The target is a bacterial adrenodoxin-like protein. The site addressed by the binder, an antibody Fv, is a largely acidic surface of helices and loops, adjoining strands that carry several hydrophobic side chains.

Target sequence: MPSVTFVSQNGVEKTYEAHEGETLLTLAHRNKVDLEGACEGSLACSTCHLIIDPEWYDKVELHNELSDEENDMLDLAFGLTETSRLGCQIVVTKELDGLRVMLPSETRNVSFAEKEE

Starting Fv: VH: QVQLVESGGGVVRPGRSLRLSCAASGFTISDYSMNWVRQAPGKGLEWVAYIYHLLGSTYYRDSVKGRFTISRDDSKNTLYLQMNSLRTEDTAVYYCARVYQTGSGRREFSNALDVWGLGTTVTVSS VL: DIVMTQSPLSLSVTPGEPASISCRSSQSLEKKYRPDQLDWYLQKPGHSPQLLIYLVSNRFSGVPDRFSGSGSGTEYTLKISRVEAEDVGVYYCMQSTLVPSTFGQGTKLEIK

In silico complex, binder last:
Amino acid sequence: MPSVTFVSQNGVEKTYEAHEGETLLTLAHRNKVDLEGACEGSLACSTCHLIIDPEWYDKVELHNELSDEENDMLDLAFGLTETSRLGCQIVVTKELDGLRVMLPSETRNVSFAEKEE
Amino acid sequence: QVQLVESGGGVVRPGRSLRLSCAASGFTISDYSMNWVRQAPGKGLEWVAYIYHLLGSTYYRDSVKGRFTISRDDSKNTLYLQMNSLRTEDTAVYYCARVYQTGSGRREFSNALDVWGLGTTVTVSS
Amino acid sequence: DIVMTQSPLSLSVTPGEPASISCRSSQSLEKKYRPDQLDWYLQKPGHSPQLLIYLVSNRFSGVPDRFSGSGSGTEYTLKISRVEAEDVGVYYCMQSTLVPSTFGQGTKLEIK
């Protein structure tokens, strides 16, 4: 089973084993990682924002191509970085065994809550 | 005022070690990705090492990988370069440099180096 | 590694005249959804390098508007519309699209 490490902003790391074919959002929720997912992967929000370790970004992109829709939705994320992705769009496969991602410092949802449907 | 000040350079024999320090003032070092860049006498600029501020991931040029370690101490607001097994080709002025954070509301992320230190000289000779 | 090749390596310019420095990469600096990570630096004699242009064409704060950058893919150019005495030094391009980040060899600008 591929492993994924979630790094919090204070540096605490927790590693979980993923089922191949599940998204990072599903993995996070199943293990009670504090990752929001208000639109449940529908690309109608950016609350499942994760920061991909730059060492892993190209490999993640190779297996999970960034779409125009995701790219546009990422522009709404709080704390956006060069390697940001939406956790609902990243499917974990054996090629991603050892993947490291960071949780953003917080998901500011004042504007998301006002627009949440 | 934003400032970077390097220290710890010196003259050493091949095979020895030095630790360079880069003290940051006017900003919090853990908020920025940081680099070491060196310049051999009479030569151009050469990137050495990089630390990513969000995940702490480190990257090195091949010629120093396994010998040099970039790190930071957030409580001292200081970046370090530990240089082991020094070689004569490591002789250079070493600069620390900060990655520019654009204030744009769009995805225009930059890896440009907006603040440079004054440099510290490392001479490796027999 | 991406090799950055500058030309010319040395440039002697009459004050008030234009100057142009090119920078070529050994492979494309383009990535989907991302700006080209190509920057320009000036190192004045006896000083640390200073940022002039970031992301191909954006002037850094305090840089005079006589400096401009352009290019895409593998070809980039720094232009100085009217060279002044304070512009002397060595100009470097740098790519940070791929690790390791790499600089060009430098272009020395002098006043005639």
């Amino acid at each position: 089973m591929p492993s994924v490490t979630f790094v919090s902003q204070n540096g605490v790391e927790k590693t979980y084993e993923a089922h191949e074919g599940e998204t990072l959002l599903t993995l996070a929720h199943r293990n009670k990682v504090d990752l929001e997912g208000a639109c449940e992967g529908s690309l109608a929000c950016s609350t499942c924002h994760l920061i991909i370790d730059p060492e892993w970004y190209d490999k993640v992109e190779l297996h999970n191509e960034l779409s125009d829709e995701e790219n546009d939705m990422l522009d709404l994320a709080f704390g956006l970085t060069e390697t940001s992705r939406l956790g609902c769009q990243i499917v974990v496969t054996k090629e991603l065994d050892g993947l490291r991602v960071m949780l953003p410092s917080e998901t500011r949802n004042v504007s998301f809550a006002e627009k949440e449907e | 005022q934003v400032q970077l000040v390097e220290s710890g350079g010196g003259v050493v024999r091949p095979g020895r070690s030095l630790r360079l320090s880069c003290a940051a003032s006017g900003f919090t070092i853990s908020d920025y990705s940081m680099n070491w860049v060196r310049q051999a006498p009479g030569k151009g600029l050469e990137w050495v090492a990089y630390i990513y501020h969000l995940l702490g991931s480190t990257y090195y040029r091949d010629s120093v990988k396994g010998r040099f370690t970039i790190s930071r101490d957030d409580s001292k607001n200081t970046l370090y370069l530990q240089m082991n097994s020094l070689r004569t080709e490591d002789t250079a002025v070493y600069y620390c440099a900060r990655v520019y954070q654009t204030g744009s509301g769009r995805r225009e992320f930059s890896n440009a180096l907006d603040v440079w230190g004054l440099g510290t000289t490392v001479t490796v000779s027999s | 590694d991406i090799v950055m090749t500058q030309s010319p390596l040395s440039l002697s310019v009459t004050p008030g005249e234009p100057a142009s420095i090119s920078c070529r990469s050994s492979q494309s600096l383009e990535k989907k959804y991302r700006p080209d990570q190509l920057d320009w630096y000036l190192q004045k004699p006896g000083h640390s390098p200073q940022l002039l242009i970031y992301l191909v064409s954006n002037r850094f704060s305090g840089v005079p508007d006589r400096f401009s950058g352009s290019g895409s893919g593998t070809e980039y150019t720094l232009k100085i519309s009217r060279v002044e005495a304070e512009d002397v030094g060595v100009y470097y391009c740098m790519q940070s699209t791929l690790v390791p980040s790499t600089f060009g060899q430098g272009t020395k600008l002098e006043i005639k």

All structures and outcomes here are computed predictions, and none is an experimental measurement. Binder residues are marked HC (heavy chain) or LC (light chain), and unmarked residues belong to the target. Numbering is sequential along each chain.

In the starting design, the first incumbent, CDR-H2 lies against the strands and the Asp53 to Glu55 segment. CDR-H3 meets the loop from Leu80 to Glu82, while CDR-L1 reaches Tyr57, Asp58, Glu82 and the region around Asp68.

## Round 1: HC F109Y

HC F109Y adds a hydroxyl to a CDR-H3 ring that rests against Leu80, Thr81 and Glu82. The modelled interface deteriorates, and the incumbent stays. The variant cannot be placed with confidence, so its contacts are unknown, but the loop may accommodate a polar ring tip poorly.

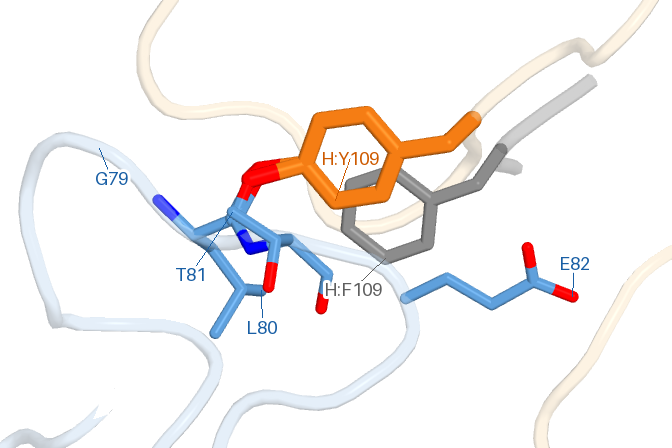
HC F109Y is shown near Leu80, Thr81 and Glu82, with the old side chain gray, the new one orange and target residues blue. In every panel, a dashed line is a polar contact in that particular model; only those that persist from model to model count as bonds in the text.

## Round 2: HC L55D

HC Leu55 in CDR-H2, which contacts Val7, Asp53 and Met102, becomes aspartate. The substitution is expected to reduce affinity sharply and is dropped. No reliable pose emerges. A carboxylate here would probably both sacrifice hydrophobic packing and repel Asp53.

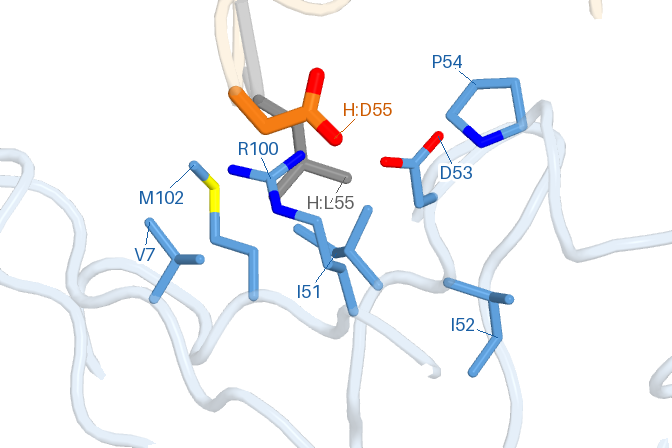
HC L55D is overlaid on the earlier design's pose, near Val7, Asp53 and Met102.

## Round 3: HC F109Q

HC F109Q puts a flexible amide in place of the ring lying along Leu80 to Glu82. The variant comes out far behind in the prediction. Its position on the target is uncertain, but glutamine likely lacks the flat, nonpolar face that covers this loop.

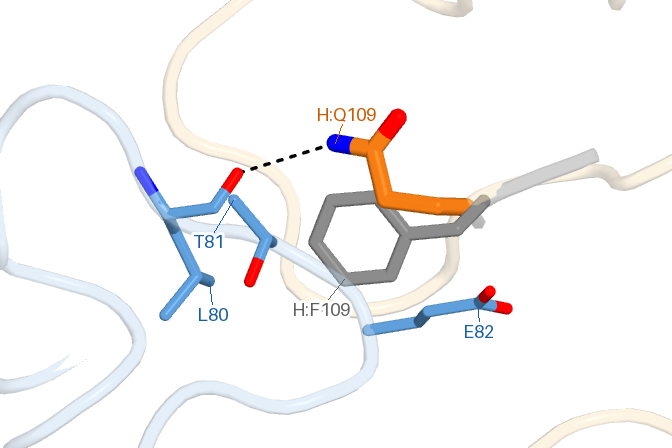
HC F109Q appears beside Leu80, Thr81 and Glu82.

## Round 4: HC F109L

HC F109L keeps the residue facing Leu80, Thr81 and Glu82 hydrophobic but removes its ring. Predicted binding weakens, so the starting design remains the incumbent. Again there is no dependable pose, though the result suggests that hydrophobicity alone is insufficient.

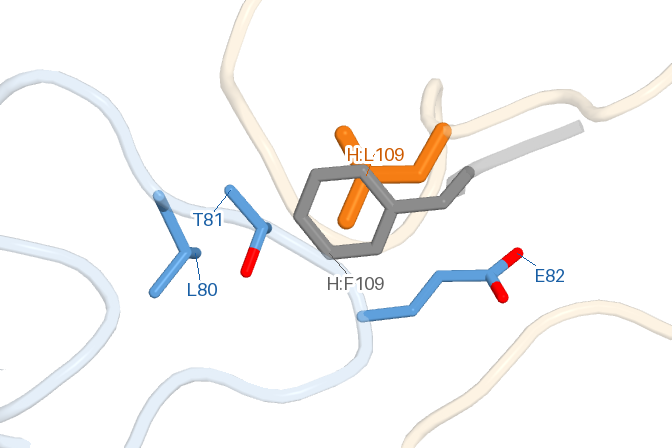
HC F109L is drawn with Leu80, Thr81 and Glu82.

## Round 5: HC L54A

HC Leu54 in CDR-H2 touches Ile51 and Thr81 and is shortened to alanine. This design falls behind in the prediction. Its contacts cannot be assigned confidently, but a methyl group is plausibly too short to reach Ile51.

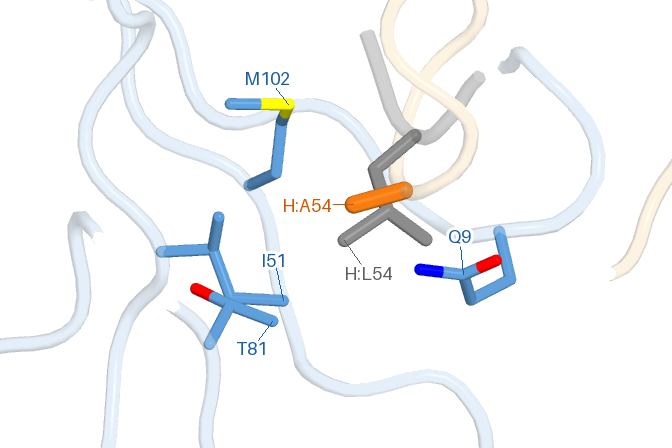
HC L54A is shown near Ile51, Thr81 and Met102.

## Round 6: HC Y59M and HC G103S

HC Y59M replaces a CDR-H2 tyrosine that lies against Glu55 and hydrogen bonds to Asp53 and the Glu55 backbone. HC G103S alters a CDR-H3 residue with no persistent target contact. The modelled interface improves, and both substitutions are carried forward.

HC Met59 gives up the hydrogen bonds and rests on Pro54 and Glu55, while HC Ser103 still makes no lasting contact. Elsewhere, HC Arg107 gains a salt bridge with Asp75, and HC Leu54 leaves Thr81. Methionine may suit the nonpolar proline ring, or serine may restrain CDR-H3 in a useful shape, but their contributions cannot be separated.

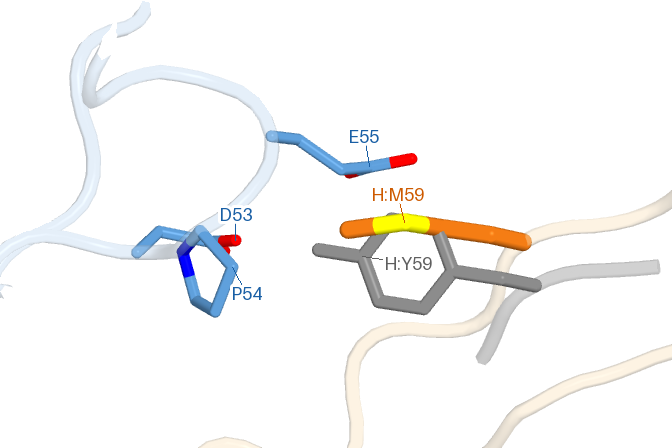
HC Y59M appears with Asp53, Pro54 and Glu55.

## Round 7: LC R34H

Histidine replaces LC Arg34 of CDR-L1, which in the incumbent touches Glu82 and hydrogen bonds to its backbone and to Tyr57. The substitution is expected to enhance affinity and joins the incumbent.

LC His34 loses the backbone bond but keeps the bond to Tyr57, and packs against both Tyr57 and Glu82. A compact ring may fit between them with less loss of flexibility than a long arginine.

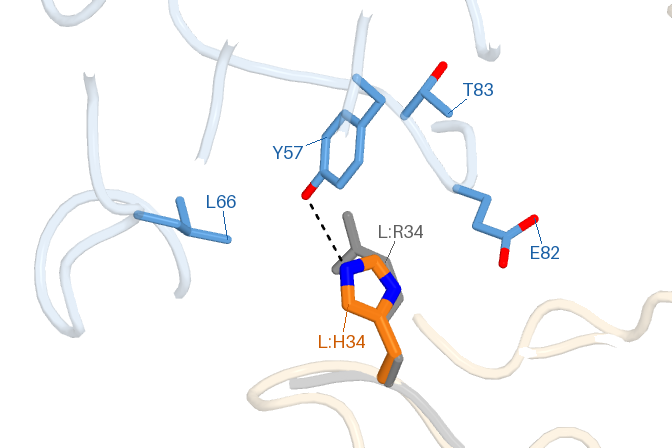
LC R34H is shown with Tyr57, Leu66, Glu82 and Thr83.

## Round 8: HC T58A and HC M59Y

HC T58A trims a CDR-H2 residue that only grazes Glu55, and HC M59Y restores tyrosine where methionine contacts Pro54 and Glu55. The pair comes out behind in the prediction, and neither is kept.

HC Tyr59 recovers its bonds to Asp53 and the Glu55 backbone but lacks the Pro54 contact, and HC Ala58 has no stable partner. This is consistent with packing on Pro54 outweighing those bonds, although losing the threonine could also be responsible.

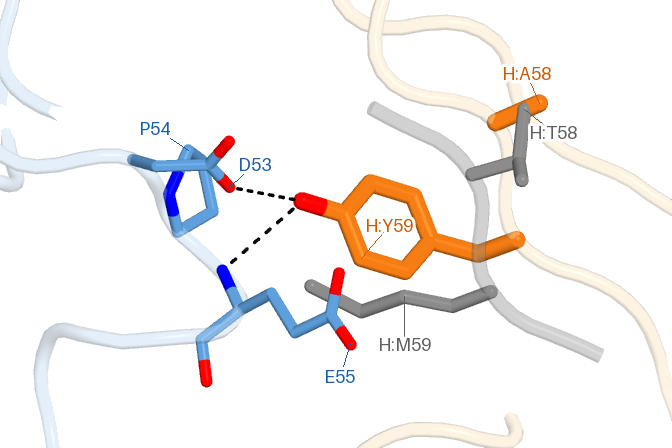
HC M59Y and HC T58A are drawn near Asp53, Pro54 and Glu55.

## Round 9: HC F109L

HC F109L is now made in the updated incumbent, whose phenylalanine still spans Leu80 to Glu82. Once more the modelled interface deteriorates. Leucine reaches only Thr81, and a new contact between HC Tyr52 and Ile51 apparently fails to offset the reduced coverage of the loop.

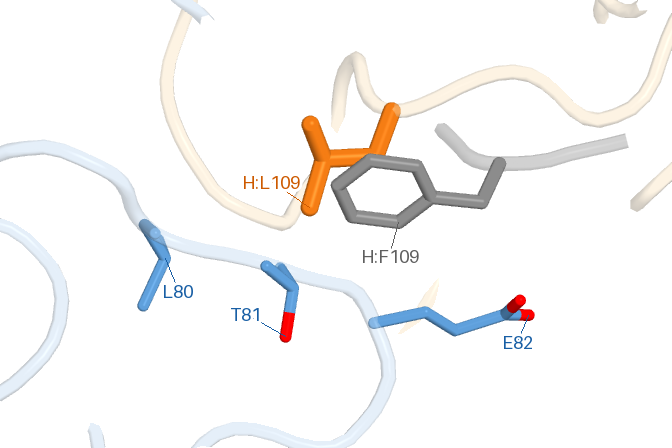
HC F109L is shown alongside Leu80, Thr81 and Glu82.

## Round 10: HC F109N

HC F109N exchanges the ring on Leu80, Thr81 and Glu82 for a short amide. Predicted affinity falls, and phenylalanine stays.

Asparagine touches only Glu82. HC Leu54 gains contact with Met102, but hydrogen bonds from HC Arg107 to Asn71 and from HC Asn111 to Glu82 disappear. The ring may therefore help position its CDR-H3 neighbours.

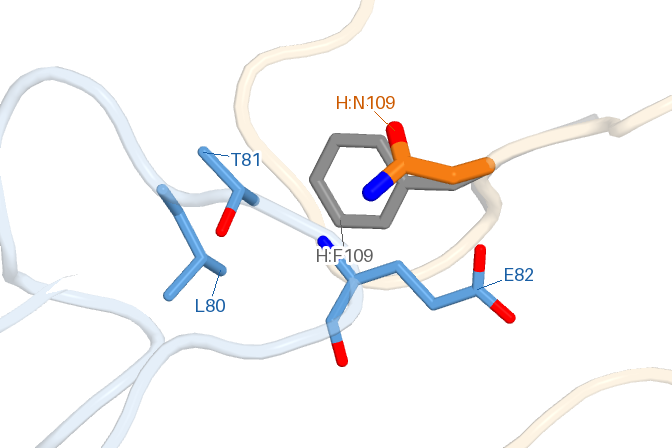
HC F109N appears near Leu80, Thr81 and Glu82.

## Round 11: HC S57R

HC Ser57 in CDR-H2, which hydrogen bonds to Asp53, becomes arginine. The prediction puts this variant behind the incumbent.

Arginine forms salt bridges with Asp53 and Glu55, and HC Leu54 picks up Met102. However, the new positive charge also approaches Arg100. That repulsion, with the cost of ordering a long side chain, may outweigh the added ion pairs.

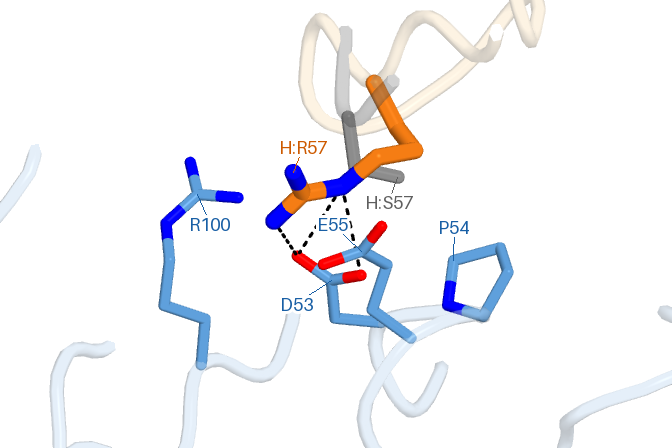
HC S57R is drawn with Asp53, Glu55 and Arg100.

## Round 12: HC L54I and LC L98I

Isoleucine replaces both HC Leu54, which rests on Ile51, and LC Leu98 in CDR-L3, which brushes Asp58. Together they are expected to reduce affinity, and both are discarded.

HC Ile54 touches Ile51, Thr81 and Met102, whereas LC Ile98 makes no consistent contact and HC Met59 loses Pro54. Branching nearer the backbone might shift CDR-H2, but the contacts do not single out either substitution.

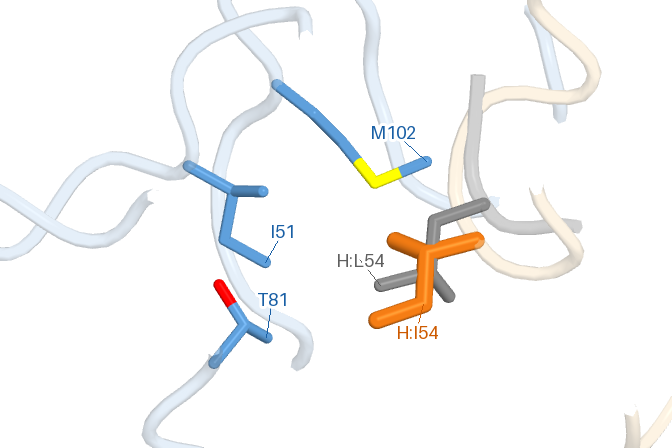
HC L54I is shown beside Ile51, Thr81 and Met102.

## Round 13: HC L55M

HC L55M places a longer, unbranched side chain where leucine meets Val7, Asp53 and Met102. The variant comes out ahead in the prediction and becomes the incumbent.

HC Met55 leaves Val7 and lies against Asp53, Arg100, Val101 and Met102, with its backbone hydrogen bonded to Arg100. HC Leu54 also gains Met102. Flexible, uncharged methionine probably lets CDR-H2 settle more closely along this strand.

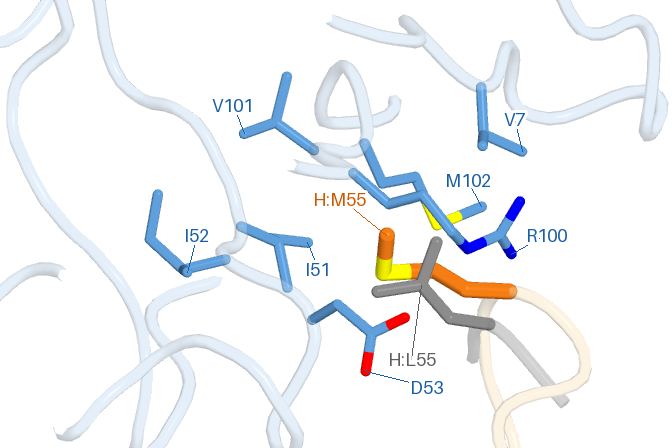
HC L55M appears with Val7, Asp53, Arg100, Val101 and Met102.

## Round 14: HC F109K

HC F109K introduces a positive charge in place of the ring contacting Leu80, Thr81 and Glu82. The modelled interface deteriorates, leaving the incumbent unchanged.

Lysine touches only Glu82, without forming a salt bridge, and HC Arg107 loses its bonds to Asn71 and Asp75. As with asparagine, removing the ring seems to unsettle the surrounding CDR-H3 contacts.

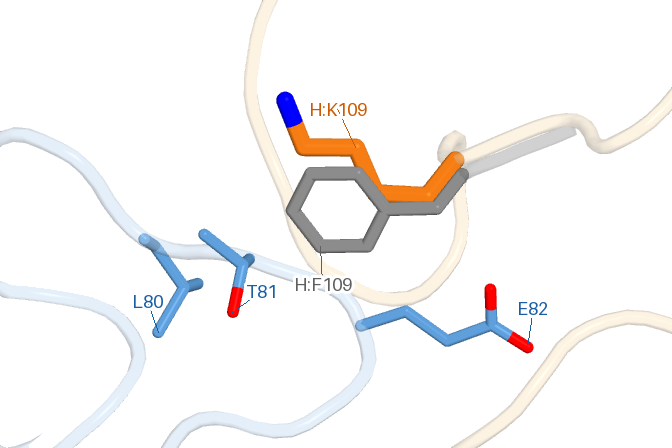
HC F109K is drawn beside Leu80, Thr81 and Glu82.

## The resulting design

The best design carries HC L55M, HC Y59M, HC G103S and LC R34H. It comes out far ahead of the start in the prediction, with moderate confidence in its modelled interface.

Final Fv: VH: QVQLVESGGGVVRPGRSLRLSCAASGFTISDYSMNWVRQAPGKGLEWVAYIYHLMGSTMYRDSVKGRFTISRDDSKNTLYLQMNSLRTEDTAVYYCARVYQTSSGRREFSNALDVWGLGTTVTVSS VL: DIVMTQSPLSLSVTPGEPASISCRSSQSLEKKYHPDQLDWYLQKPGHSPQLLIYLVSNRFSGVPDRFSGSGSGTEYTLKISRVEAEDVGVYYCMQSTLVPSTFGQGTKLEIK

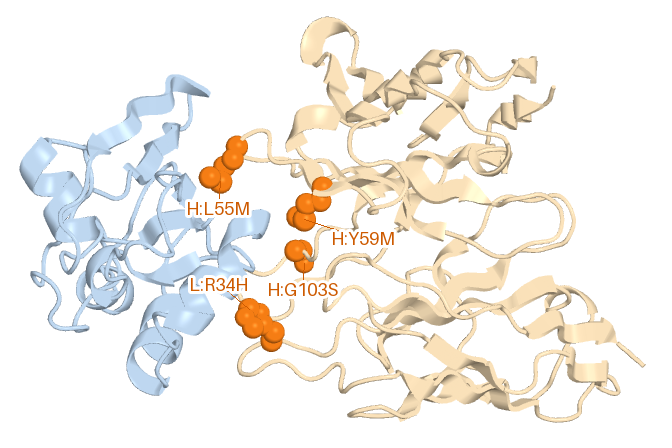
The final complex shows the target in pale blue and the binder in pale orange, with substituted side chains as orange spheres.

## What the target favors

The predictions favor a nonpolar aromatic ring at HC 109 across Leu80 to Glu82, flanked by HC Arg107 bonding to Asn71 and Asp75 and HC Asn111 bonding to Glu82. In CDR-H2, they favor leucine at HC 54 and methionine at HC 55 against the strands, with a small hydrogen-bonding serine at HC 57 for Asp53. HC Tyr52 and HC Met59 cover Pro54, although support for that methionine comes only from paired substitutions. Histidine is preferred to arginine at LC 34, while LC Lys31 pairs with Asp58 and LC Tyr33 engages Asp68, both untested by substitution.

The predictions disfavor tyrosine or a non-aromatic residue at HC 109, negative charge at HC 55, and truncation at HC 54. They also disfavor arginine at HC 57 and lysine at HC 109, suggesting that this acidic site rewards well-shaped, uncharged side chains more than added positive charge.